Mutating a minibinder against a SigM family sigma factor

The target was an RNA polymerase sigma factor of the SigM family, from Eubacteriales.

Target sequence: MGVRFEEVYQRQKHAVYGYLSYMTKDEDTAEDLAQETFLKVYLGLKGFKGDCSEKTWCLTIARNTFLSFARKKQPVLLEEGDMERLEAGYERGPEEKLLEEEKAKLIREVLSSLNADDRTIILLRDYEKMTYAEIARVTGLSETVVKVRLHRARLRYRSRYEQRGGDGCGM

Starting binder sequence: SLMELVRFAFRKRQPDEAIRILEDVAETGDEEIRALFRRARAAVDRGQLEEAQALSEQTLEAWPRSQQ

Structure prediction before any mutation:
Amino acid sequence: MGVRFEEVYQRQKHAVYGYLSYMTKDEDTAEDLAQETFLKVYLGLKGFKGDCSEKTWCLTIARNTFLSFARKKQPVLLEEGDMERLEAGYERGPEEKLLEEEKAKLIREVLSSLNADDRTIILLRDYEKMTYAEIARVTGLSETVVKVRLHRARLRYRSRYEQRGGDGCGM
Amino acid sequence: SLMELVRFAFRKRQPDEAIRILEDVAETGDEEIRALFRRARAAVDRGQLEEAQALSEQTLEAWPRSQQ
Repeated sequence: MGVRFEEVYQRQKHAVYGYLSYMTKDEDTAEDLAQETFLKVYLGLKGFKGDCSEKTWCLTIARNTFLSFARKKQPVLLEEGDMERLEAGYERGPEEKLLEEEKAKLIREVLSSLNADDRTIILLRDYEKMTYAEIARVTGLSETVVKVRLHRARLRYRSRYEQRGGDGCGM
Repeated sequence: SLMELVRFAFRKRQPDEAIRILEDVAETGDEEIRALFRRARAAVDRGQLEEAQALSEQTLEAWPRSQQ
């Protein structure tokens, strides 16, 4: 069990942490939810039948962990709203690195402005490259609803990205 | 790591979850590991969470050696 869990953790930690980092407003909260997610992954590993991919399963737990936290502790995370700066530890580098960091900041700001459902579906499709069937499994939606919601979410994302001076799609 | 999960469970005051991790470890461990696990579980049952955490960490520290 320990070896099996460690392998799952190593394969999935970046996807889980990345998702939670984009869904929350600070890195401490993202880390806390990631640890809670992997505790639940460990405890559920005996019962995992492989009826979906390991990644799909871990991200399902991550999303449910986030929703439970947000509903209870920080409902503002569920709603569309004003941008808040995400904490990101980085230092000034060469001018080209600084430009890339400014684009990454803009992307995070735009994603933060969307409601949680739109953020989730964009992250799963456009960052994690999940299929519509996999996203449907994570979200509990039908594939048809996933397609419709993703289209709408991308339009909202693009509109807000352009509003803030971005050109094209940063995603 | 399992150590990070056990520490997290104690920080969140969920010692029973840590004990579930240790049960798996003890199942594959030698007598030293099983004895440490029994002591950790007893400390949880008595509500002595600081002692329970220390024994749980000792159980995990001993475990890689007992796998061989």

Nothing was measured: every structure and outcome here was a computed prediction.

The first design carried F37Y, in the binder's third helix, where Phe37 had no lasting contact with the target. Swapped into the starting sequence, which served as the working design, the mutation left predicted binding about the same and was not kept. Tyr37 also lay outside the interface, so its added hydroxyl probably had nothing on the target to engage.

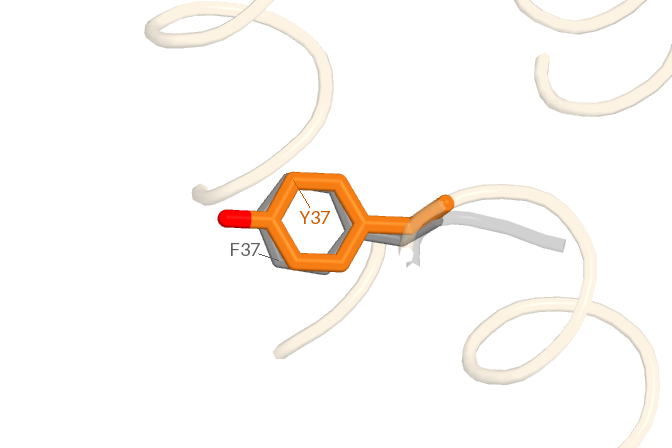
F37Y, with no target residue near enough to draw; close-ups show old side chains in gray, new ones in orange and target residues in blue. The close-ups each come from a single predicted structure, whose polar contacts are dashed; the text follows the consensus of the predictions, so the two can differ.

The mutation L5Y changed a first-helix leucine that nestled against the target's Phe5, Phe38, Leu39 and Tyr42. When modeled, it appeared to impair binding severely. No reliable bound arrangement emerged. The likely reason was that this hydrophobic patch suited a compact, branched side chain better than a long, rigid ring with a polar tip.

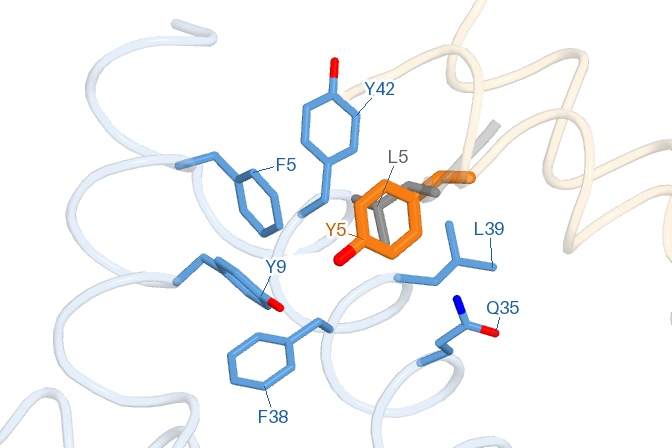
L5Y among target residues Phe5, Phe38, Leu39 and Tyr42.

The next design combined L2F, R20F and I21W. The binder's Leu2 and Ile21 had rested on target Tyr42, and its Arg20 on target Leu43. With these mutations applied, predicted binding was greatly reduced, and the binder could not be placed with confidence. The aromatic rings may have crowded the interface, although none could be blamed individually.

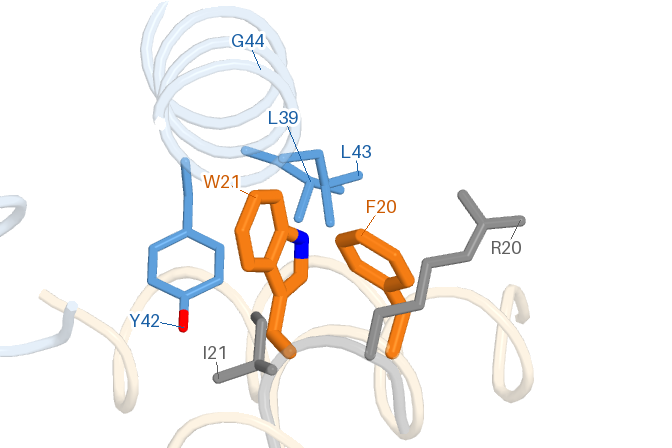
R20F and I21W, laid onto the earlier pose, near target Leu39, Tyr42 and Leu43.

Another combination was A9F, I21W and D24Y. Binder Ala9 had grazed target Leu39, and binder Ile21 had touched target Tyr42. Asp24, in the binder's second helix, had lain against the target's Met1, hydrogen-bonded to its Tyr42 and formed a salt bridge with its Lys46. Grafting these mutations onto the working design sharply loosened its predicted grip. No dependable complex was found, perhaps because of the added bulk, the loss of the aspartate's charge, or both.

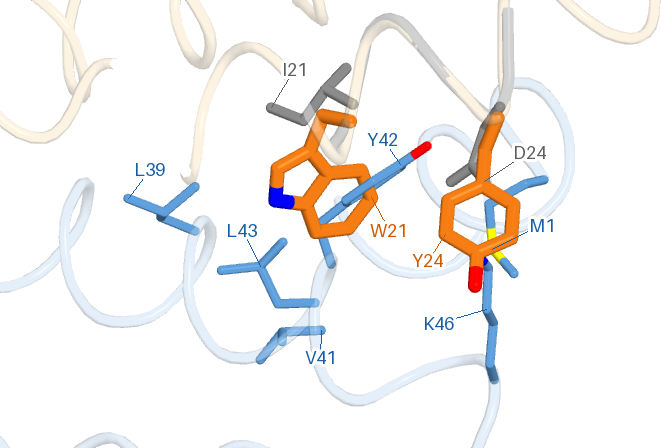
I21W and D24Y, laid onto the earlier pose, near target Met1, Leu39, Tyr42 and Lys46.

R20E reversed the charge of the second-helix residue that leaned on target Leu43. The resulting complex was predicted to be about as tight as before, and the mutation was not kept. Binder Glu20 still touched target Leu43, while binder Asp24 gained packing against target Tyr42. The methylene groups of either long, polar side chain could apparently supply the contact.

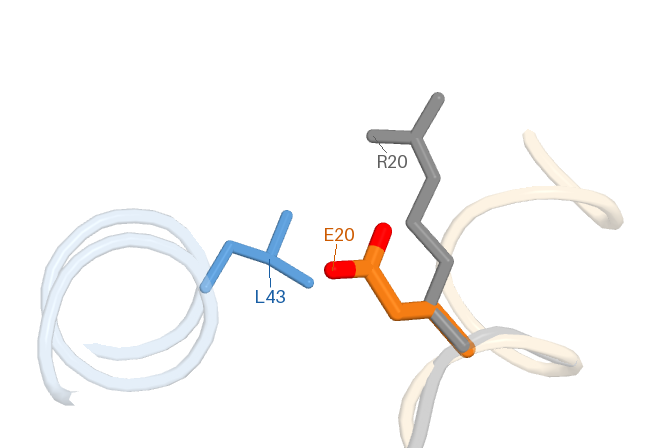
R20E beside target Leu43.

F8L, I33V and E50D were made together. Binder Phe8, in the first helix, had spread across the target's Asp32, Gln35, Glu36 and Leu39, whereas binder Ile33 and Glu50 had no stable contacts. The model suggested that affinity was lower than before. Binder Leu8 no longer reached target Asp32. Elsewhere in the binder, Lys12 lost its salt bridge to that aspartate and Glu17 left target Leu39, although Arg20 gained a hydrogen bond to the backbone of target Leu43. The lost salt bridge may have mattered, but no mutation was isolated.

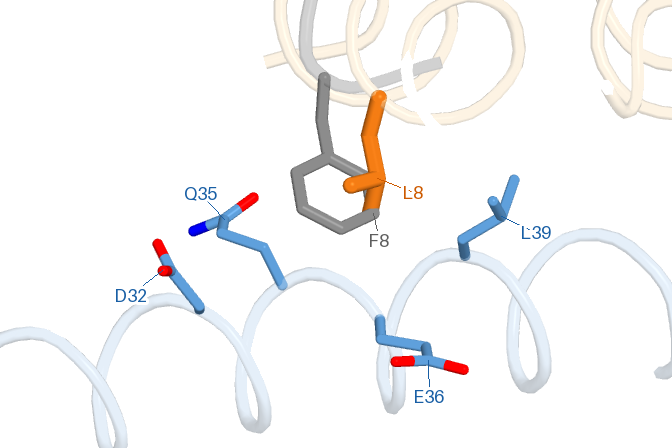
F8L beside target Asp32, Gln35, Glu36 and Leu39.

The following design carried E17D, W63R and P64A. Binder Glu17, in the second helix, had rested against target Leu39 and Leu43, while Trp63 and Pro64, in the binder's fourth helix, made no lasting contact. Swapped into the working design, the mutations boosted predicted binding, and all three were carried forward. Binder Asp17 touched the same leucines, and the other new residues stayed off the interface, so the contacts did not explain the gain.

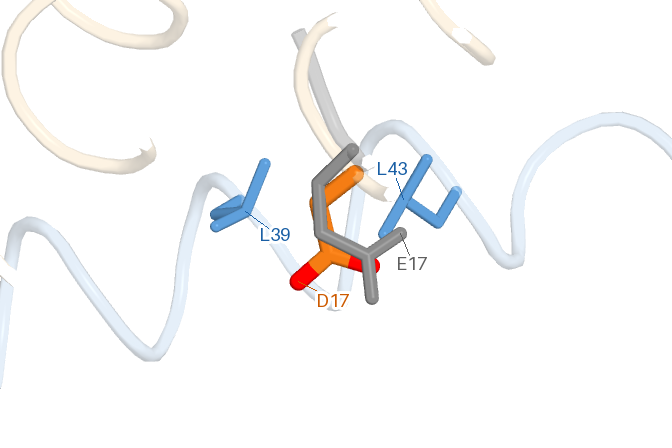
E17D beside target Leu39 and Leu43.

L5W, F8L and Q14A came next. In the binder, Leu5 had occupied the target's hydrophobic patch, Phe8 had covered the neighboring surface, and the loop residue Gln14 had brushed target Leu39. As modeled, the combination appeared to impair binding greatly and gave no credible bound structure. An oversized tryptophan at position 5 was a plausible cause, given the result with tyrosine, although the other mutations could have contributed.

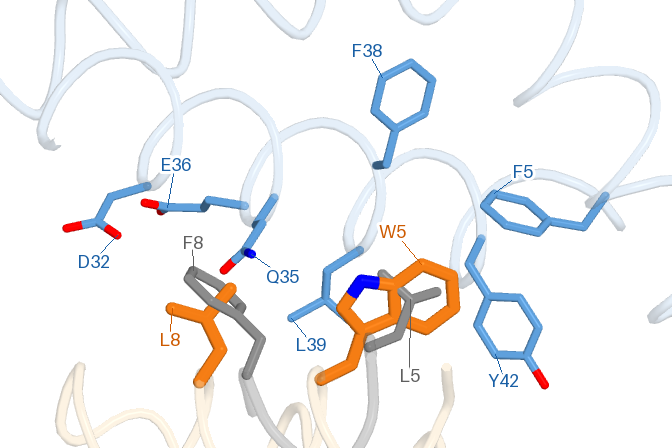
L5W and F8L with target Phe5, Gln35, Phe38, Leu39 and Tyr42.

Another design joined S1R, D17L and D24V. Binder Ser1 had only skimmed target Glu6, binder Asp17 had touched target Leu39 and Leu43, and binder Asp24 had made polar links to target Tyr42 and Lys46. With these mutations applied, binding was expected to be much reduced. Binder Arg1 gained a salt bridge to target Glu6 and lay against target Phe5 and Tyr9. However, binder Val24 offered only packing against target Met1 and Tyr42, binder Leu17 lost target Leu43, and the binder's Leu5 and Phe8 lost target Tyr42 and Leu39, respectively. The new contacts at the chain's end apparently could not replace the lost polar links and central packing.

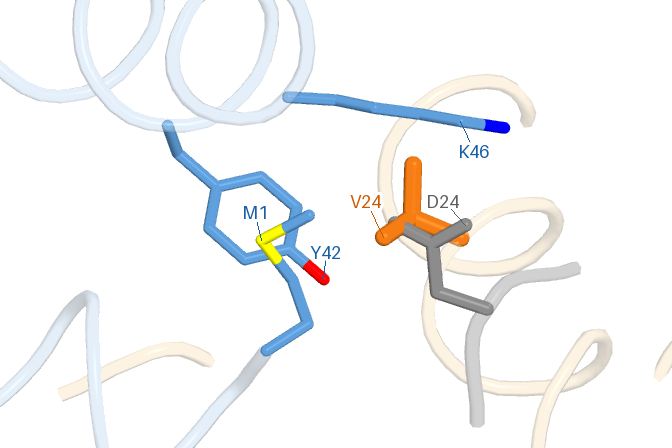
D24V beside target Met1, Tyr42 and Lys46.

F8T, Q14R and D16E were then combined. Binder Phe8 had spanned the target's Asp32, Gln35, Glu36 and Leu39; binder Gln14 had hardly touched that leucine, and binder Asp16 had no regular partner. Grafting the set onto the working design improved its predicted grip, and all three mutations were retained. Binder Thr8 lay against target Gln35, while the binder's Arg14 and Glu16 made no stable contact. Binder Lys12 now packed against target Glu36 and formed a salt bridge with it. A small, polar residue at position 8 may have given the lysine better access to this acidic surface, but the mutations were not tested separately.

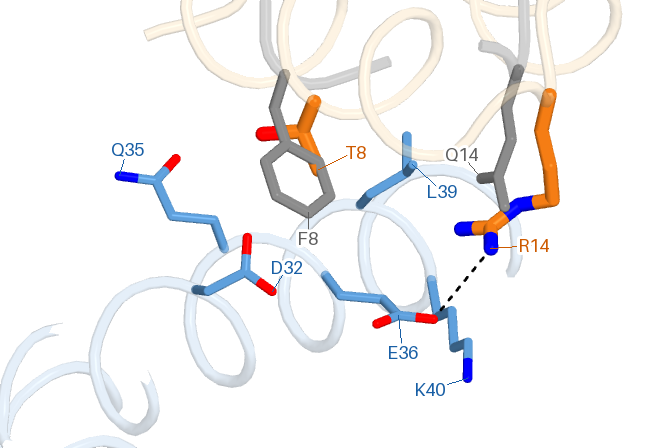
F8T and Q14R with target Asp32, Gln35, Glu36, Leu39 and Lys40.

L5F replaced the binder leucine that sat against the target's Phe5, Phe38, Leu39 and Tyr42. The complex was predicted to be far looser than with the working design. The binder shifted, and its new phenylalanine met target Gln35, Phe38 and Leu39, with a backbone hydrogen bond to the glutamine. Despite new contacts near the binder's amino terminus, its Arg11 and Lys12 lost their salt bridges to target Asp32 and Glu36, respectively. Accommodating the ring probably pulled the helix away from these charged partners.

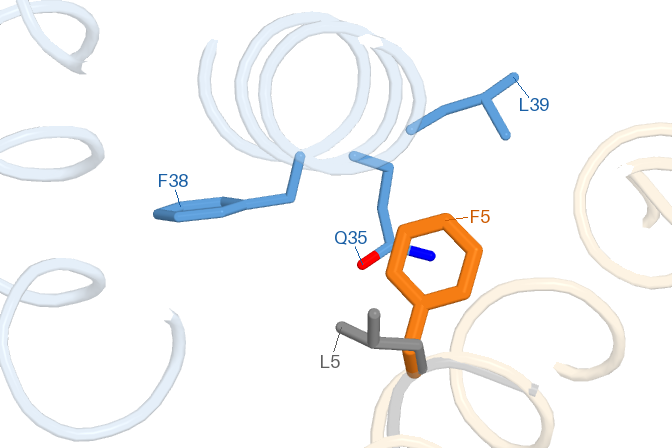
L5F, with the old binder laid onto the new pose, near target Gln35, Phe38 and Leu39.

L55I altered a fourth-helix leucine that had no persistent contact with the target. The model suggested that affinity stayed roughly where it was, and the mutation was not kept. Binder Ile55 likewise lay outside the interface, which probably explained its lack of effect.

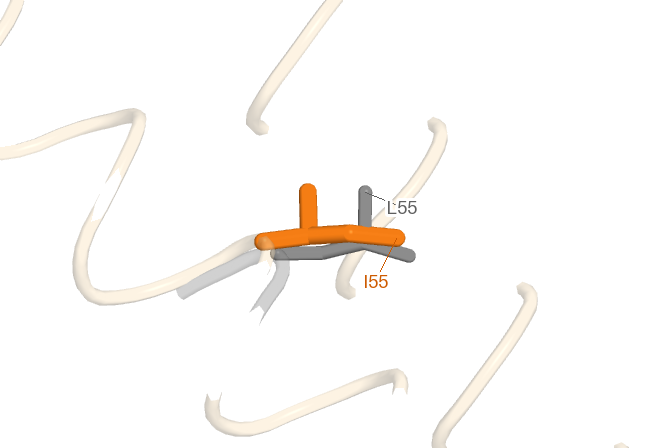
L55I, with no target residue close enough to draw.

R20W replaced binder Arg20, which in this working design both touched target Leu43 and hydrogen-bonded to its backbone. Once swapped in, the mutation strongly impaired predicted binding. Binder Trp20 lay against target Tyr42 and Leu43 but lacked the hydrogen bond. Extra hydrophobic contact was apparently a poor exchange for a flexible, polar side chain.

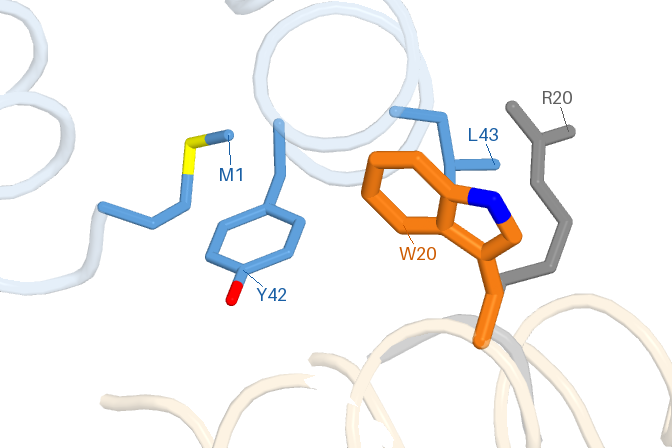
R20W near target Met1, Tyr42 and Leu43.

R14M changed a binder loop residue that had no steady partner on the target. When modeled, it appeared to impair binding. Binder Met14 had no such partner either, so direct contacts did not account for the decline. The arginine may have been attracted to the acidic target surface from a distance.

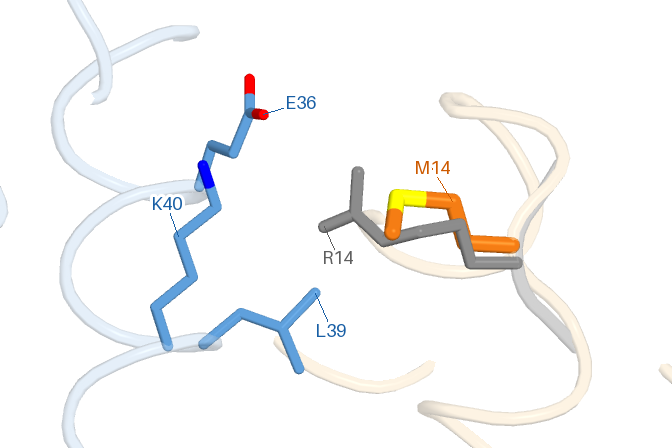
R14M near target Glu36, Leu39 and Lys40.

R20L again replaced the binder arginine that packed against and hydrogen-bonded to target Leu43. With this mutation applied, computed binding was greatly reduced. Binder Leu20 kept only the packing. Since glutamate had been tolerated in an earlier background, the position seemed to favor a long, polar residue, without necessarily requiring a positive charge or that particular hydrogen bond.

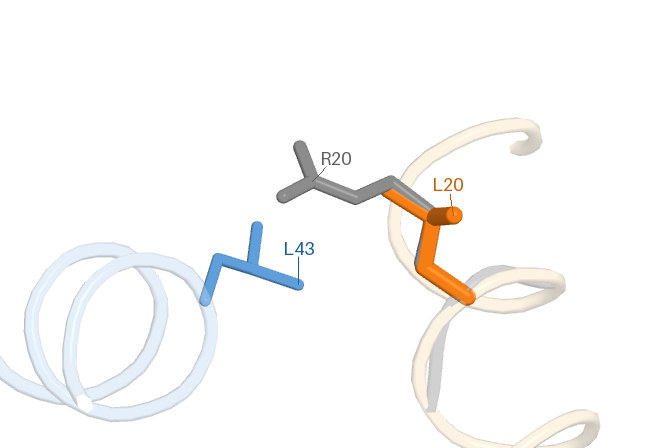
R20L beside target Leu43.

E4Q, L5E and D24P were introduced together. In the binder, Glu4 had grazed target Gln35, Leu5 had filled the hydrophobic patch, and Asp24 had engaged target Met1, Tyr42 and Lys46. Grafting these mutations onto the working design drastically loosened its predicted grip, leaving its placement uncertain. A charge on the hydrophobic patch was one likely cause. Another was the proline, which could distort the second helix and could not reproduce the aspartate's polar bonds.

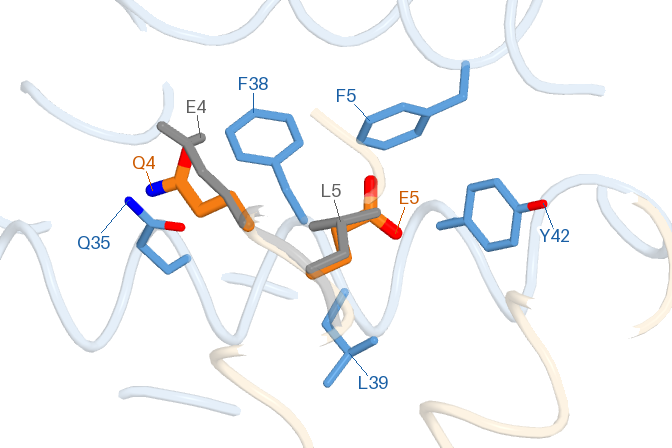
L5E and E4Q, laid onto the earlier pose, near target Phe5, Gln35, Phe38, Leu39 and Tyr42.

The next design carried L5Y, K12Q and R14L. Binder Leu5 had sat on the hydrophobic patch, binder Lys12 had paired with target Asp32 and Glu36, and binder Arg14 had no fixed contact. The complex was predicted to be much looser than with the working design, and no trustworthy arrangement was obtained. L5Y alone had done as much earlier, and removing the positive charges may have compounded the problem.

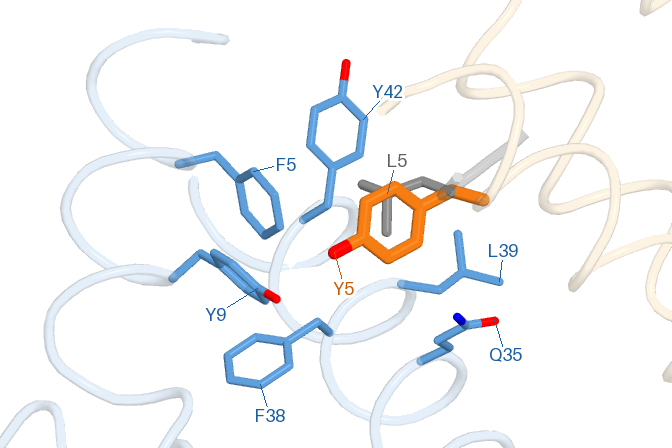
L5Y among target Phe5, Tyr9, Gln35, Phe38, Leu39 and Tyr42.

E4D, L5F and I21V altered the binder residues that, respectively, brushed target Gln35, occupied the hydrophobic patch and leaned on target Tyr42. The model suggested that affinity was lower than before. The binder shifted again: its Asp4 formed a salt bridge with target Lys13, its Phe5 met target Tyr9, Gln35 and Phe38, and its Val21 touched target Phe5 and Tyr42. Binder Arg11 lost its salt bridge to target Asp32. The predicted loss was smaller than with L5F alone, suggesting that one or both accompanying mutations partly compensated.

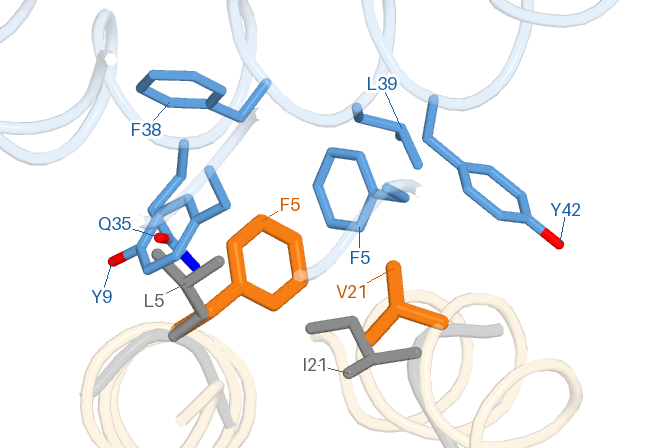
L5F and I21V, with the old binder laid onto the new pose, near target Phe5, Tyr9, Gln35, Phe38 and Tyr42.

E4M replaced the first-helix glutamate that scarcely reached target Gln35. Swapped into the working design, it boosted predicted binding and was kept. Binder Met4 settled against target Tyr9 and Gln35. Its flexible, nonpolar side chain probably extended the hydrophobic contact next to binder Leu5, on a surface that offered little to a glutamate.

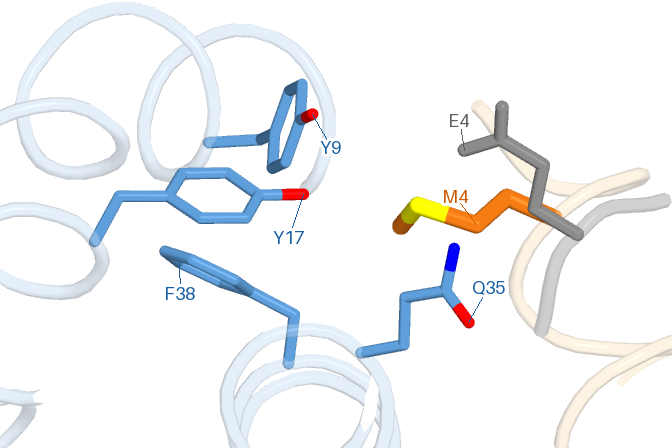
E4M beside target Tyr9, Tyr17, Gln35 and Phe38.

This design was the best overall. It carried E4M, F8T, Q14R, D16E, E17D, W63R and P64A, had a confidently modeled interface, and was predicted to bind far better than the starting binder.

Final binder sequence: SLMMLVRTAFRKRRPEDAIRILEDVAETGDEEIRALFRRARAAVDRGQLEEAQALSEQTLEARARSQQ

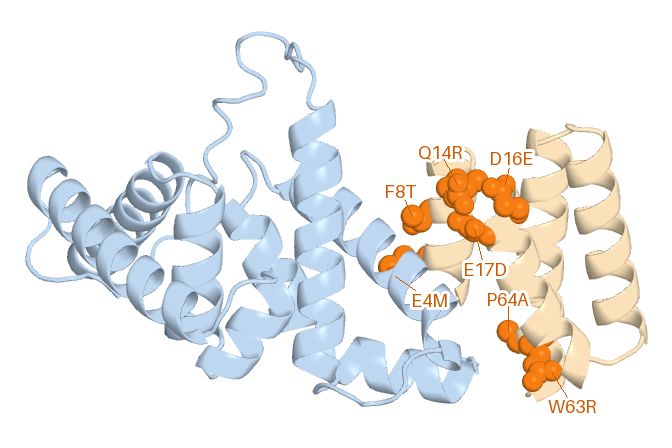
The final complex, with the target in pale blue, the binder in pale orange and the side chains that differ from the start as orange spheres.

The predictions favored a binder whose first two helices presented a closely fitted hydrophobic center bordered by polar contacts. At the center, binder Leu5 met the target's Phe5, Phe38, Leu39 and Tyr42, and every design with an aromatic or acidic replacement fared worse. The binder's Leu2 and Ile21 added aliphatic contacts with target Tyr42, and its Met4 reached target Tyr9. On one side, the basic binder residues Arg11 and Lys12 paired with the acidic patch formed by target Asp32 and Glu36. On the other, binder Asp24 bonded to target Tyr42 and Lys46.

The predictions also favored a long, polar side chain at binder position 20 and arginine over methionine at position 14. The binder's short Thr8 and Asp17 were supported only as members of combinations. The changes to avoid were rings or acidic residues at position 5, hydrophobic residues at position 20, and combinations that put tryptophan at position 21 or removed the aspartate at position 24.